# Shaping an antibody Fv against PaREP2b

A tryptophan stands out from a β-strand of PaREP2b, a protein from Thermoproteaceae, and offers its broad indole ring to a binder. The site around it takes in neighbouring strands, a short helix and loops rich in arginine. All complexes here are computer models, and all binding outcomes are predictions drawn from them rather than measurements.

Target sequence: MRPPVKAVWTSRRKTPDGYYVVVLGLYAKEALGVEAKPAGRFYIYKTKSWQEVLRLINKARELGLDVRT

Starting Fv: VH: QVQLQESGPGLVKPSETLSLTCTVSGSSIDNDLFHWVRQPPGKGLEGLGVILINGYTEYNSALMSRVTISKDNSKSQVSLKMSSLTAADTAVYYCARFDVEDDELVWGQGTTVTVSS VL: DIQMTQSPSSLSASLGDRVTISCSASQGVGKGLNWYQQKPDGTVKLLIYYTSNLQSGVPSRFSGSGSGTDYTLTISSLQPEDIATYYCQQTYYEDGTFGGGTKLEIK

Structure prediction before any mutation:
Amino acid sequence: MRPPVKAVWTSRRKTPDGYYVVVLGLYAKEALGVEAKPAGRFYIYKTKSWQEVLRLINKARELGLDVRT
Amino acid sequence: QVQLQESGPGLVKPSETLSLTCTVSGSSIDNDLFHWVRQPPGKGLEGLGVILINGYTEYNSALMSRVTISKDNSKSQVSLKMSSLTAADTAVYYCARFDVEDDELVWGQGTTVTVSS
Amino acid sequence: DIQMTQSPSSLSASLGDRVTISCSASQGVGKGLNWYQQKPDGTVKLLIYYTSNLQSGVPSRFSGSGSGTDYTLTISSLQPEDIATYYCQQTYYEDGTFGGGTKLEIK
Repeated sequence: MRPPVKAVWTSRRKTPDGYYVVVLGLYAKEALGVEAKPAGRFYIYKTKSWQEVLRLINKARELGLDVRT
Repeated sequence: QVQLQESGPGLVKPSETLSLTCTVSGSSIDNDLFHWVRQPPGKGLEGLGVILINGYTEYNSALMSRVTISKDNSKSQVSLKMSSLTAADTAVYYCARFDVEDDELVWGQGTTVTVSS
Repeated sequence: DIQMTQSPSSLSASLGDRVTISCSASQGVGKGLNWYQQKPDGTVKLLIYYTSNLQSGVPSRFSGSGSGTDYTLTISSLQPEDIATYYCQQTYYEDGTFGGGTKLEIK
């Protein structure tokens, strides 16, 4: 039995529209309490605020999620 | 209009390596996520792996020793390589792209690969 | 490994019928359940994600429900363009397992 997907992926690269992108497994999405769009078995959270990305990264680490950059 | 097009050899012999390319026209892929999925004849869909926006890859655990996915942002291409082919690898192979700007996962038309001696 | 079992494997229904397709997971997957449509020409699109959320551009006659291990896709009034094979996918566990599919035909 494989464990729930607990990973968070992010990058400092912005979309042309100025969004930072955070890729979430379902478990991470629910644990962080964010709305996100489906990308197959992953969920995509977008924000124009790097500070919000940092907040999510810090919260993810506090929760023991696997944060990858 | 942005389009996905899979391309590959069609017919491949057992033990050889499959190379497939998914080409995106009309858009940058720097911030996109891609899946490779296959469908053997008369069977269901099977995920092969994913490549994420930062280049991180994750593979189907049953296939991970044989599968490599890569992304070339300058060519707007994503590639799948699968080694040690057998007849069981005969399938239609799809790429699926998540376009971050449109919040949409779009599947290609698929390319048929037959593994036969 | 998580097994995703769809039933029925195929069905025939008349235009205008209410159609229900089931998907059962071998372990709980919470709200991590997607539904896909594969047309006869092989093209695939997402219909429903997160169990019940309708993807943009998908007709409102499609709906999804379920929890735990048991999920359904419903078409409230079958249309000719709904001829397709429908797949569920769990998104809670790493493998992202698909169901075996349900082939829908119109009488």

Numbering runs sequentially along each chain, not by an antibody scheme. Binder residues are marked VH or VL, and unmarked residues belong to the target.

In the starting complex, VH Leu52 and VH Tyr56 rest against that tryptophan, Trp9. CDR-H3 lies over the strands bearing Pro38 and Lys46, while VL covers the helix and the target's N-terminus. Each design is made from the current lead and compared with it, beginning with this Fv.

## CDR-H3 and the VL tyrosines

Design 1 makes the change VH D103E, and predicted affinity is about the same. VH Asp103, in CDR-H3, lies against Lys37 and forms a salt bridge with Lys46. Glutamate keeps both interactions and adds some side-chain contact with Lys46. Flexible lysines can presumably meet a carboxylate at either length. The starting Fv remains the current lead.

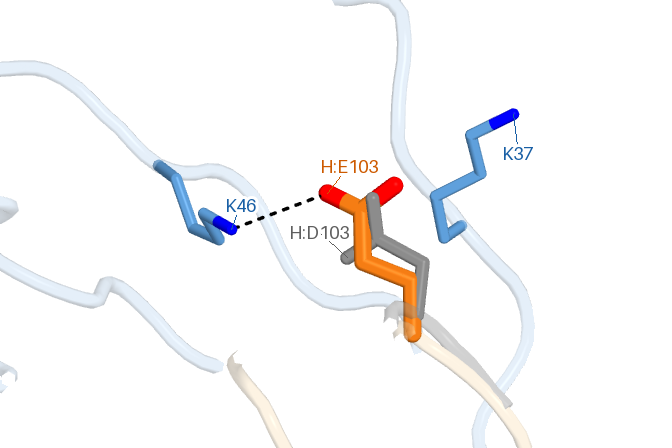
VH D103E beside Lys37 and Lys46, with the old side chain in gray, the new one in orange and target residues in blue. Each close-up shows one of several predicted models, with close polar atoms joined by dashes; the text goes by what most predictions agree on, which may be fewer bonds.

Design 2, VH D103I + VL Y93Q, is a much poorer predicted binder. Isoleucine cannot form the salt bridge to Lys46, and glutamine lacks the ring that VL Tyr93, in CDR-L3, lays along Arg2, Pro3 and Pro4. The Fv cannot be placed reliably on the target, so there are no new contacts to read. Either loss could be responsible, and neither change is kept.

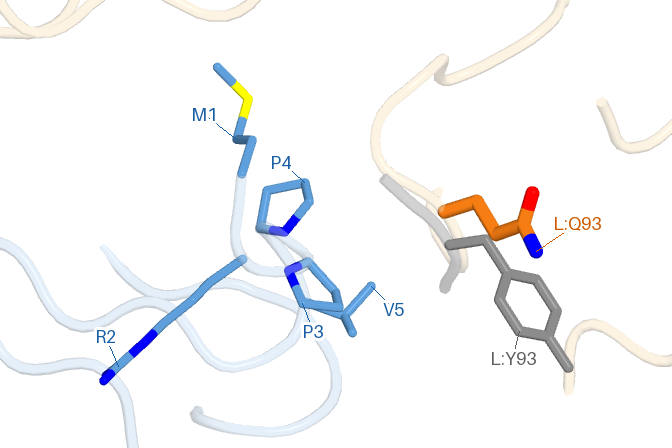
VL Y93Q near the target's N-terminal residues, Met1 to Val5.

With VL G32D + VL Y50Q, design 3 has far lower predicted affinity. In the current lead, VL Gly32 of CDR-L1 just brushes Leu26, while VL Tyr50 of CDR-L2 leans on Leu26 and Glu30 and hydrogen-bonds to the glutamate. The model of the new complex is too uncertain to interpret. Aspartate may bring unwelcome charge and bulk close to the leucine, and glutamine may cover the helix less well than a ring. Both are dropped.

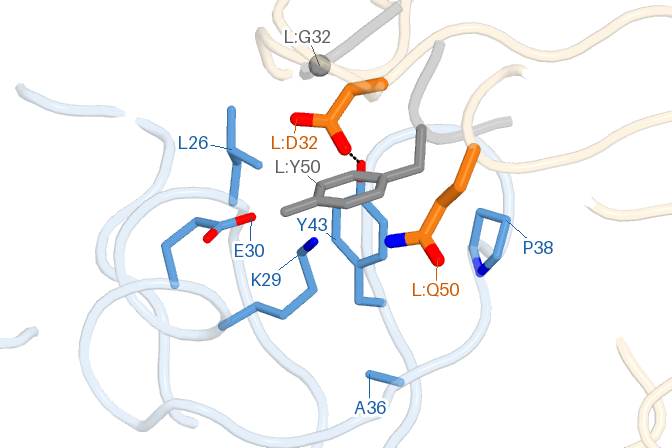
VL Y50Q and VL G32D, with target residues including Leu26, Lys29 and Glu30.

Design 4 carries VL Y49I, and predicted affinity is much lower. VL Tyr49 is a framework residue that sits against Pro38. Isoleucine still touches the proline, but VL Leu46 loses its contact there, VL Tyr92 leaves Tyr27 and VH His35 leaves Phe42. New VH contacts with Ile44 and Lys37 evidently do not compensate. Aromatic rings stack well on proline, so a branched side chain may seat the Fv less well, although the contacts do not fully explain so large a drop. The tyrosine stays.

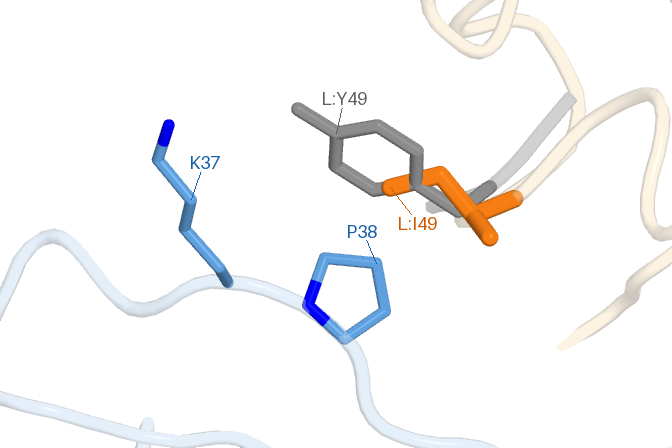
VL Y49I next to Lys37 and Pro38.

## The Arg13 loop and the helix

Design 5 combines VH N31D + VH N54E and is a better predicted binder. VH Asn31, in CDR-H1, touches Arg13 and Thr15 and hydrogen-bonds to the backbone of Lys14. Aspartate gives up that bond, stays against Thr15 and forms a salt bridge with Arg13. In CDR-H2, VH Asn54 only skims the target, whereas the longer glutamate lies against Ser11, hydrogen-bonds to it and also pairs with Arg13.

An arginine's guanidinium group can engage carboxylates on different sides, so complementing its charge is a plausible source of the gain. Nearby, VH Leu33 moves from Phe42 to Val23 and Ile44. The share due to each change is unknown, and both enter the current lead.

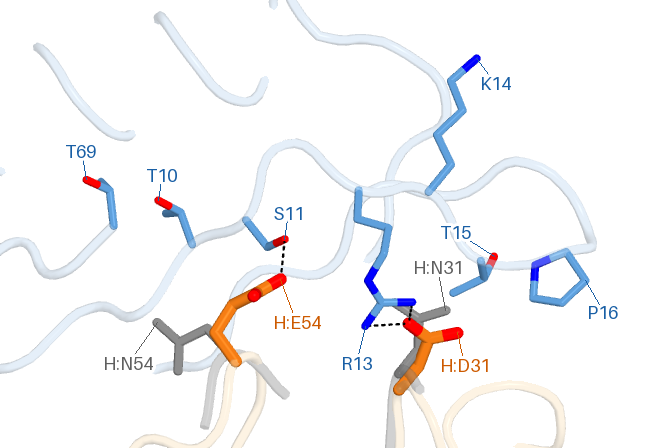
VH N31D and VH N54E, with target residues including Ser11, Arg13 and Thr15.

For design 6, VH V100L + VL Y50K, predicted affinity is far lower. VH Val100, in CDR-H3, touches Lys46 and hydrogen-bonds to it through its own backbone, an arrangement that a longer side chain might disturb. Lysine at VL 50 could in principle pair with Glu30, but it removes the ring that covers Leu26 and brings positive charge near Lys29. No dependable complex emerges to test these ideas, and the current lead is unchanged.

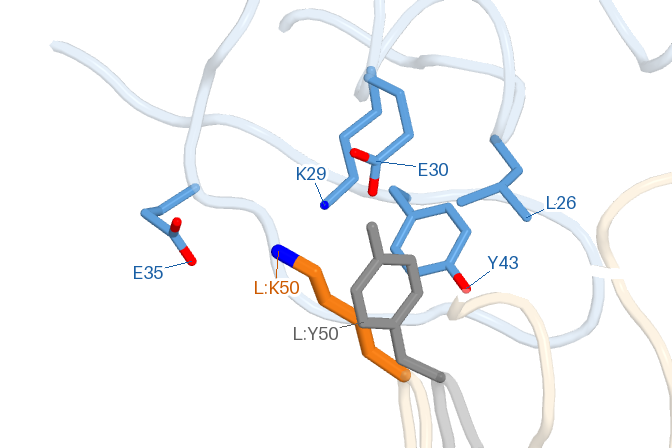
VL Y50K, with target residues including Leu26, Lys29 and Glu30.

Design 7, VH E54N + VL G96S, is a poorer predicted binder. Restoring asparagine at VH 54 removes the hydrogen bond to Ser11 and the salt bridge to Arg13, leaving a faint touch on Trp9. In CDR-L3, serine makes fuller contact with Arg41 than VL Gly96 does, and VH Glu58 gains a salt bridge to that arginine. Losing the glutamate is the likelier cause, though the serine is not tested alone. Neither is retained.

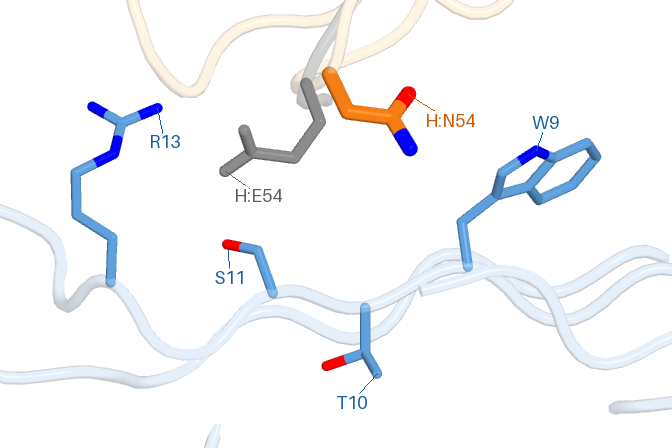
VH E54N beside Trp9, Thr10, Ser11 and Arg13.

Design 8 brings together VL Y49S + VL Y50W + VL Y92D, and its predicted affinity is much lower. Serine still reaches Pro38, with far less surface to offer. Tryptophan spreads over Leu26, Lys29 and Glu30 but loses the hydrogen bond to Glu30. VL Tyr92, in CDR-L3, nestles among Pro4, Leu26 and Tyr27 and makes a backbone-to-backbone hydrogen bond with Val5; aspartate merely grazes Val5. That is the most visible loss, but any of the changes may contribute, and all are discarded.

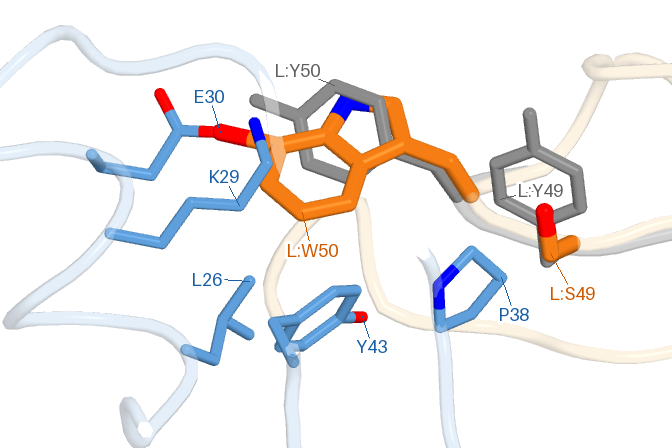
VL Y50W and VL Y49S with Leu26, Lys29, Glu30, Pro38 and Tyr43.

Under VH E54N + VL T91V, in design 9, predicted affinity is lower. The asparagine again fails to engage Ser11 and Arg13 as glutamate does, and VH Leu33 slips back from Val23 and Ile44 to Phe42. Valine rests against Arg41 just as VL Thr91 of CDR-L3 does. The resemblance to design 7 points toward VH 54, and design 5 remains the current lead.

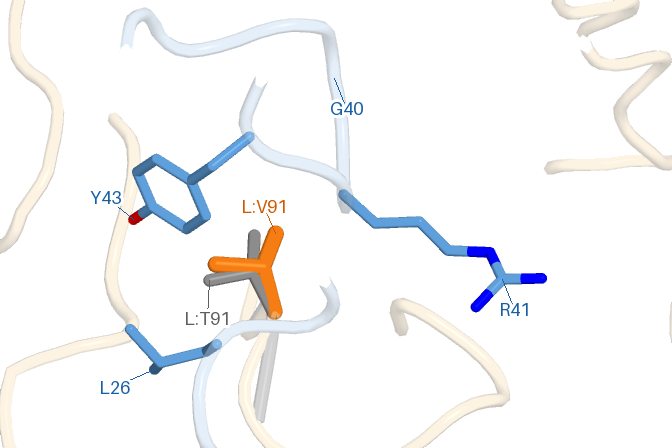
VL T91V among Leu26, Gly40, Arg41 and Tyr43.

## CDR-L3 and the central strands

Design 10 has the single change VL D95N, and predicted affinity is higher. VL Asp95 forms a salt bridge with Arg2 in the starting complex but hardly reaches it in the current lead. Asparagine makes only a glancing contact with Arg41. Elsewhere, VL Gln27 gains a hydrogen bond to the Arg2 backbone, while VL Glu94 loses its contact with Val5 and its backbone hydrogen bond to Arg41.

These contacts do not clearly account for the gain. One possibility is that a carboxylate without a close partner costs more to shield from water than a neutral amide does. Design 10 becomes the current lead.

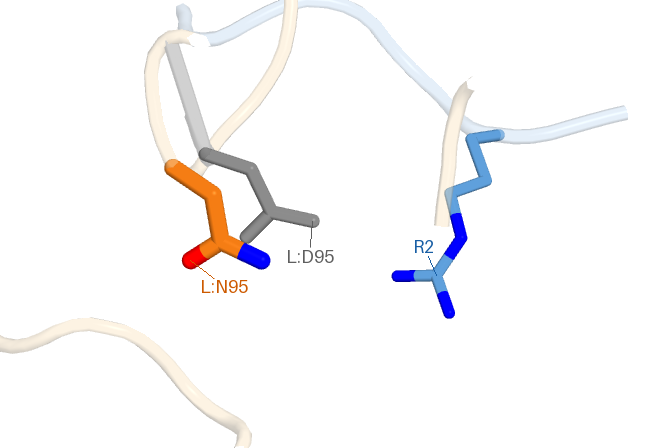
VL D95N shown with Arg2.

Design 11, VH Y56N + VH F98Y + VL T91V, leaves predicted affinity essentially unchanged. In CDR-H2, asparagine keeps the contact with Trp9 and the hydrogen bond to the Thr69 backbone that VH Tyr56 makes, but no longer lies against Arg68. In CDR-H3, tyrosine covers Pro38, Ala39 and Ile44 as VH Phe98 does, and the valine stays on Arg41. Preserving most of these contacts may be why the set is tolerated, though opposing effects could cancel. It is not adopted.

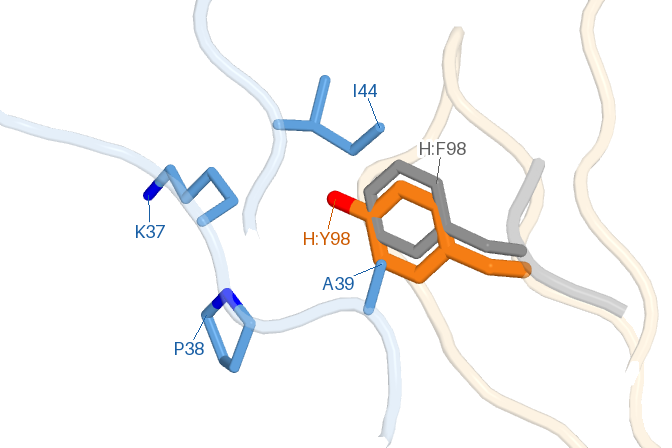
VH F98Y against Lys37, Pro38, Ala39 and Ile44.

Design 12 pairs VH L105H + VL Y49M and is a far poorer predicted binder. VH Leu105, in CDR-H3, sits at the fringe of the interface near Gly40, and VL Tyr49 covers Pro38. The modelling settles on no trustworthy arrangement for the new complex. Histidine may contribute to the drop, but the result echoes designs 4 and 8, which also take the ring away from VL 49. Both changes are set aside.

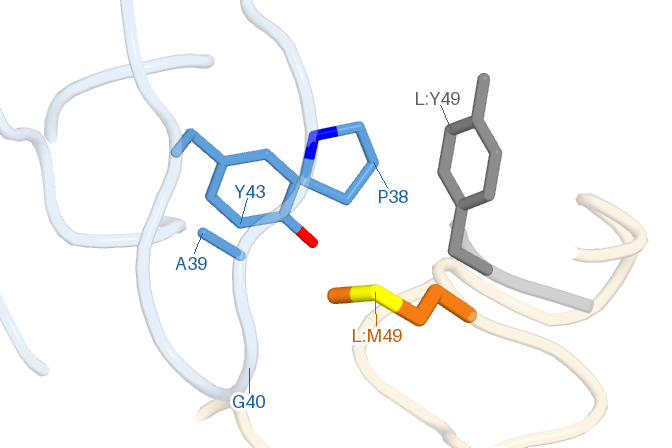
VL Y49M with Pro38, Ala39, Gly40 and Tyr43.

## Around Trp9, Arg13 and Arg41

With VH E54N + VH Y56N, design 13 shows lower predicted affinity. VH Asn54 finds a hydrogen bond to the Thr69 backbone but gives up Ser11 and Arg13. VH Asn56 scarcely meets Trp9 and loses the tyrosine's contacts with Arg68 and Thr69. Since VH Y56N is tolerated within design 11, and every design carrying VH E54N declines, the missing glutamate is the more consistent explanation. The current lead stands.

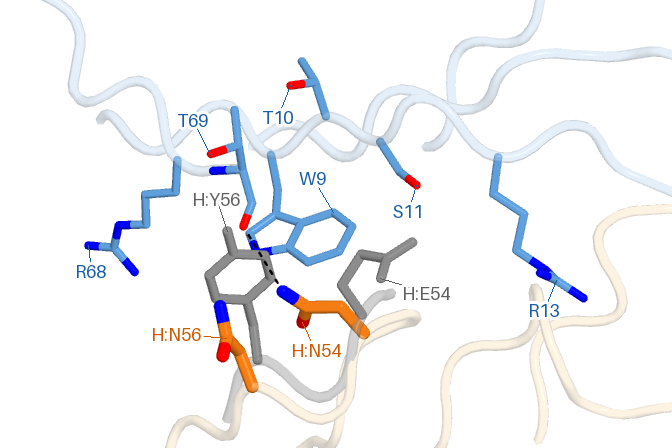
VH Y56N and VH E54N, with target residues including Trp9, Ser11, Arg13 and Arg68.

Design 14 is VL T91V alone, and it is about as good a predicted binder as the current lead. Valine has nearly the shape of threonine and keeps the contact with Arg41, although VH His35 loses touch with Phe42. The threonine hydroxyl therefore seems dispensable, which supports attributing the decline in design 9 to VH E54N. Threonine is kept.

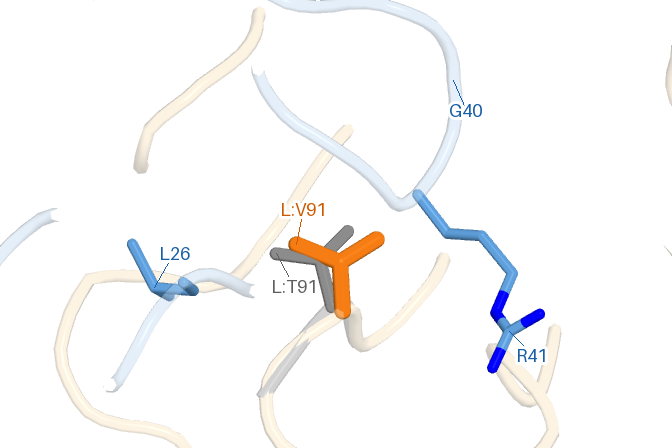
VL T91V beside Leu26, Gly40 and Arg41.

Design 15 introduces VH D30I + VH F98Y + VL Q55M, and predicted affinity is higher. VH Asp30, in CDR-H1, has only a marginal contact with Arg13 in the current lead. Isoleucine lies against the arginine and hydrogen-bonds to it through the backbone. In CDR-L2, methionine settles onto Pro38, which VL Gln55 only brushes. VH Tyr98 keeps the phenylalanine's contacts with Pro38, Ala39 and Ile44.

Nonpolar side chains suit both a proline ring and the hydrocarbon stem of an arginine, so the added packing may explain the improvement. None of these changes is isolated, and all pass into the current lead together.

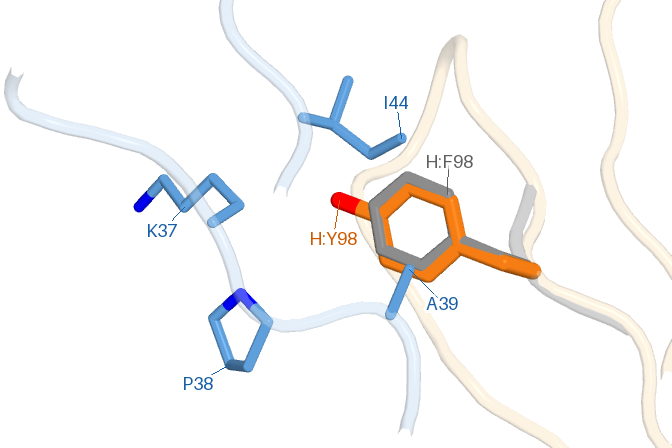
VH F98Y shown with Lys37, Pro38, Ala39 and Ile44.

## The resulting complex

Design 15 is the best overall, with a confidently modelled interface and far higher predicted affinity than the starting Fv. It carries VH D30I + VH N31D + VH N54E + VH F98Y + VL Q55M + VL D95N.

Final Fv: VH: QVQLQESGPGLVKPSETLSLTCTVSGSSIIDDLFHWVRQPPGKGLEGLGVILIEGYTEYNSALMSRVTISKDNSKSQVSLKMSSLTAADTAVYYCARYDVEDDELVWGQGTTVTVSS VL: DIQMTQSPSSLSASLGDRVTISCSASQGVGKGLNWYQQKPDGTVKLLIYYTSNLMSGVPSRFSGSGSGTDYTLTISSLQPEDIATYYCQQTYYENGTFGGGTKLEIK

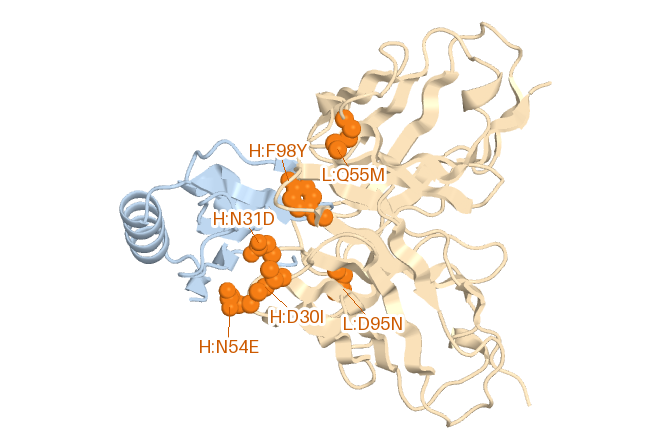
The whole final complex, with the target in pale blue, the binder in pale orange and side chains that differ from the start as orange spheres.

## What PaREP2b wants from a binder

Around Arg13, the predictions favor acidic side chains that reach the arginine. The evidence is strongest for VH Glu54, which also hydrogen-bonds to Ser11; VH Asp31 and the nonpolar VH Ile30 complete the setting. Lys46 pairs with either aspartate or glutamate at VH 103. A basic neighbour does not always call for an acid, however, since neutral asparagine is favored at VL 95.

Over Pro38 and the helix, the models favor aromatic and other nonpolar surfaces. Tyrosine at VL 49 has the most direct support, and the best design joins it with VL Met55 and VH Tyr98. The tyrosines at VL 50, 92 and 93 also look worth preserving, though they are only ever changed in combination. VH Leu33, Val50, Leu52 and Ile53 cover the hydrophobic patch that includes Trp9, Val23, Phe42 and Ile44 in the final model, but no design tests them. VL 91 accepts threonine or valine.

The predictions argue against replacing the VL tyrosines at the interface, returning VH 54 to asparagine and, more tentatively, removing the acid that faces Lys46.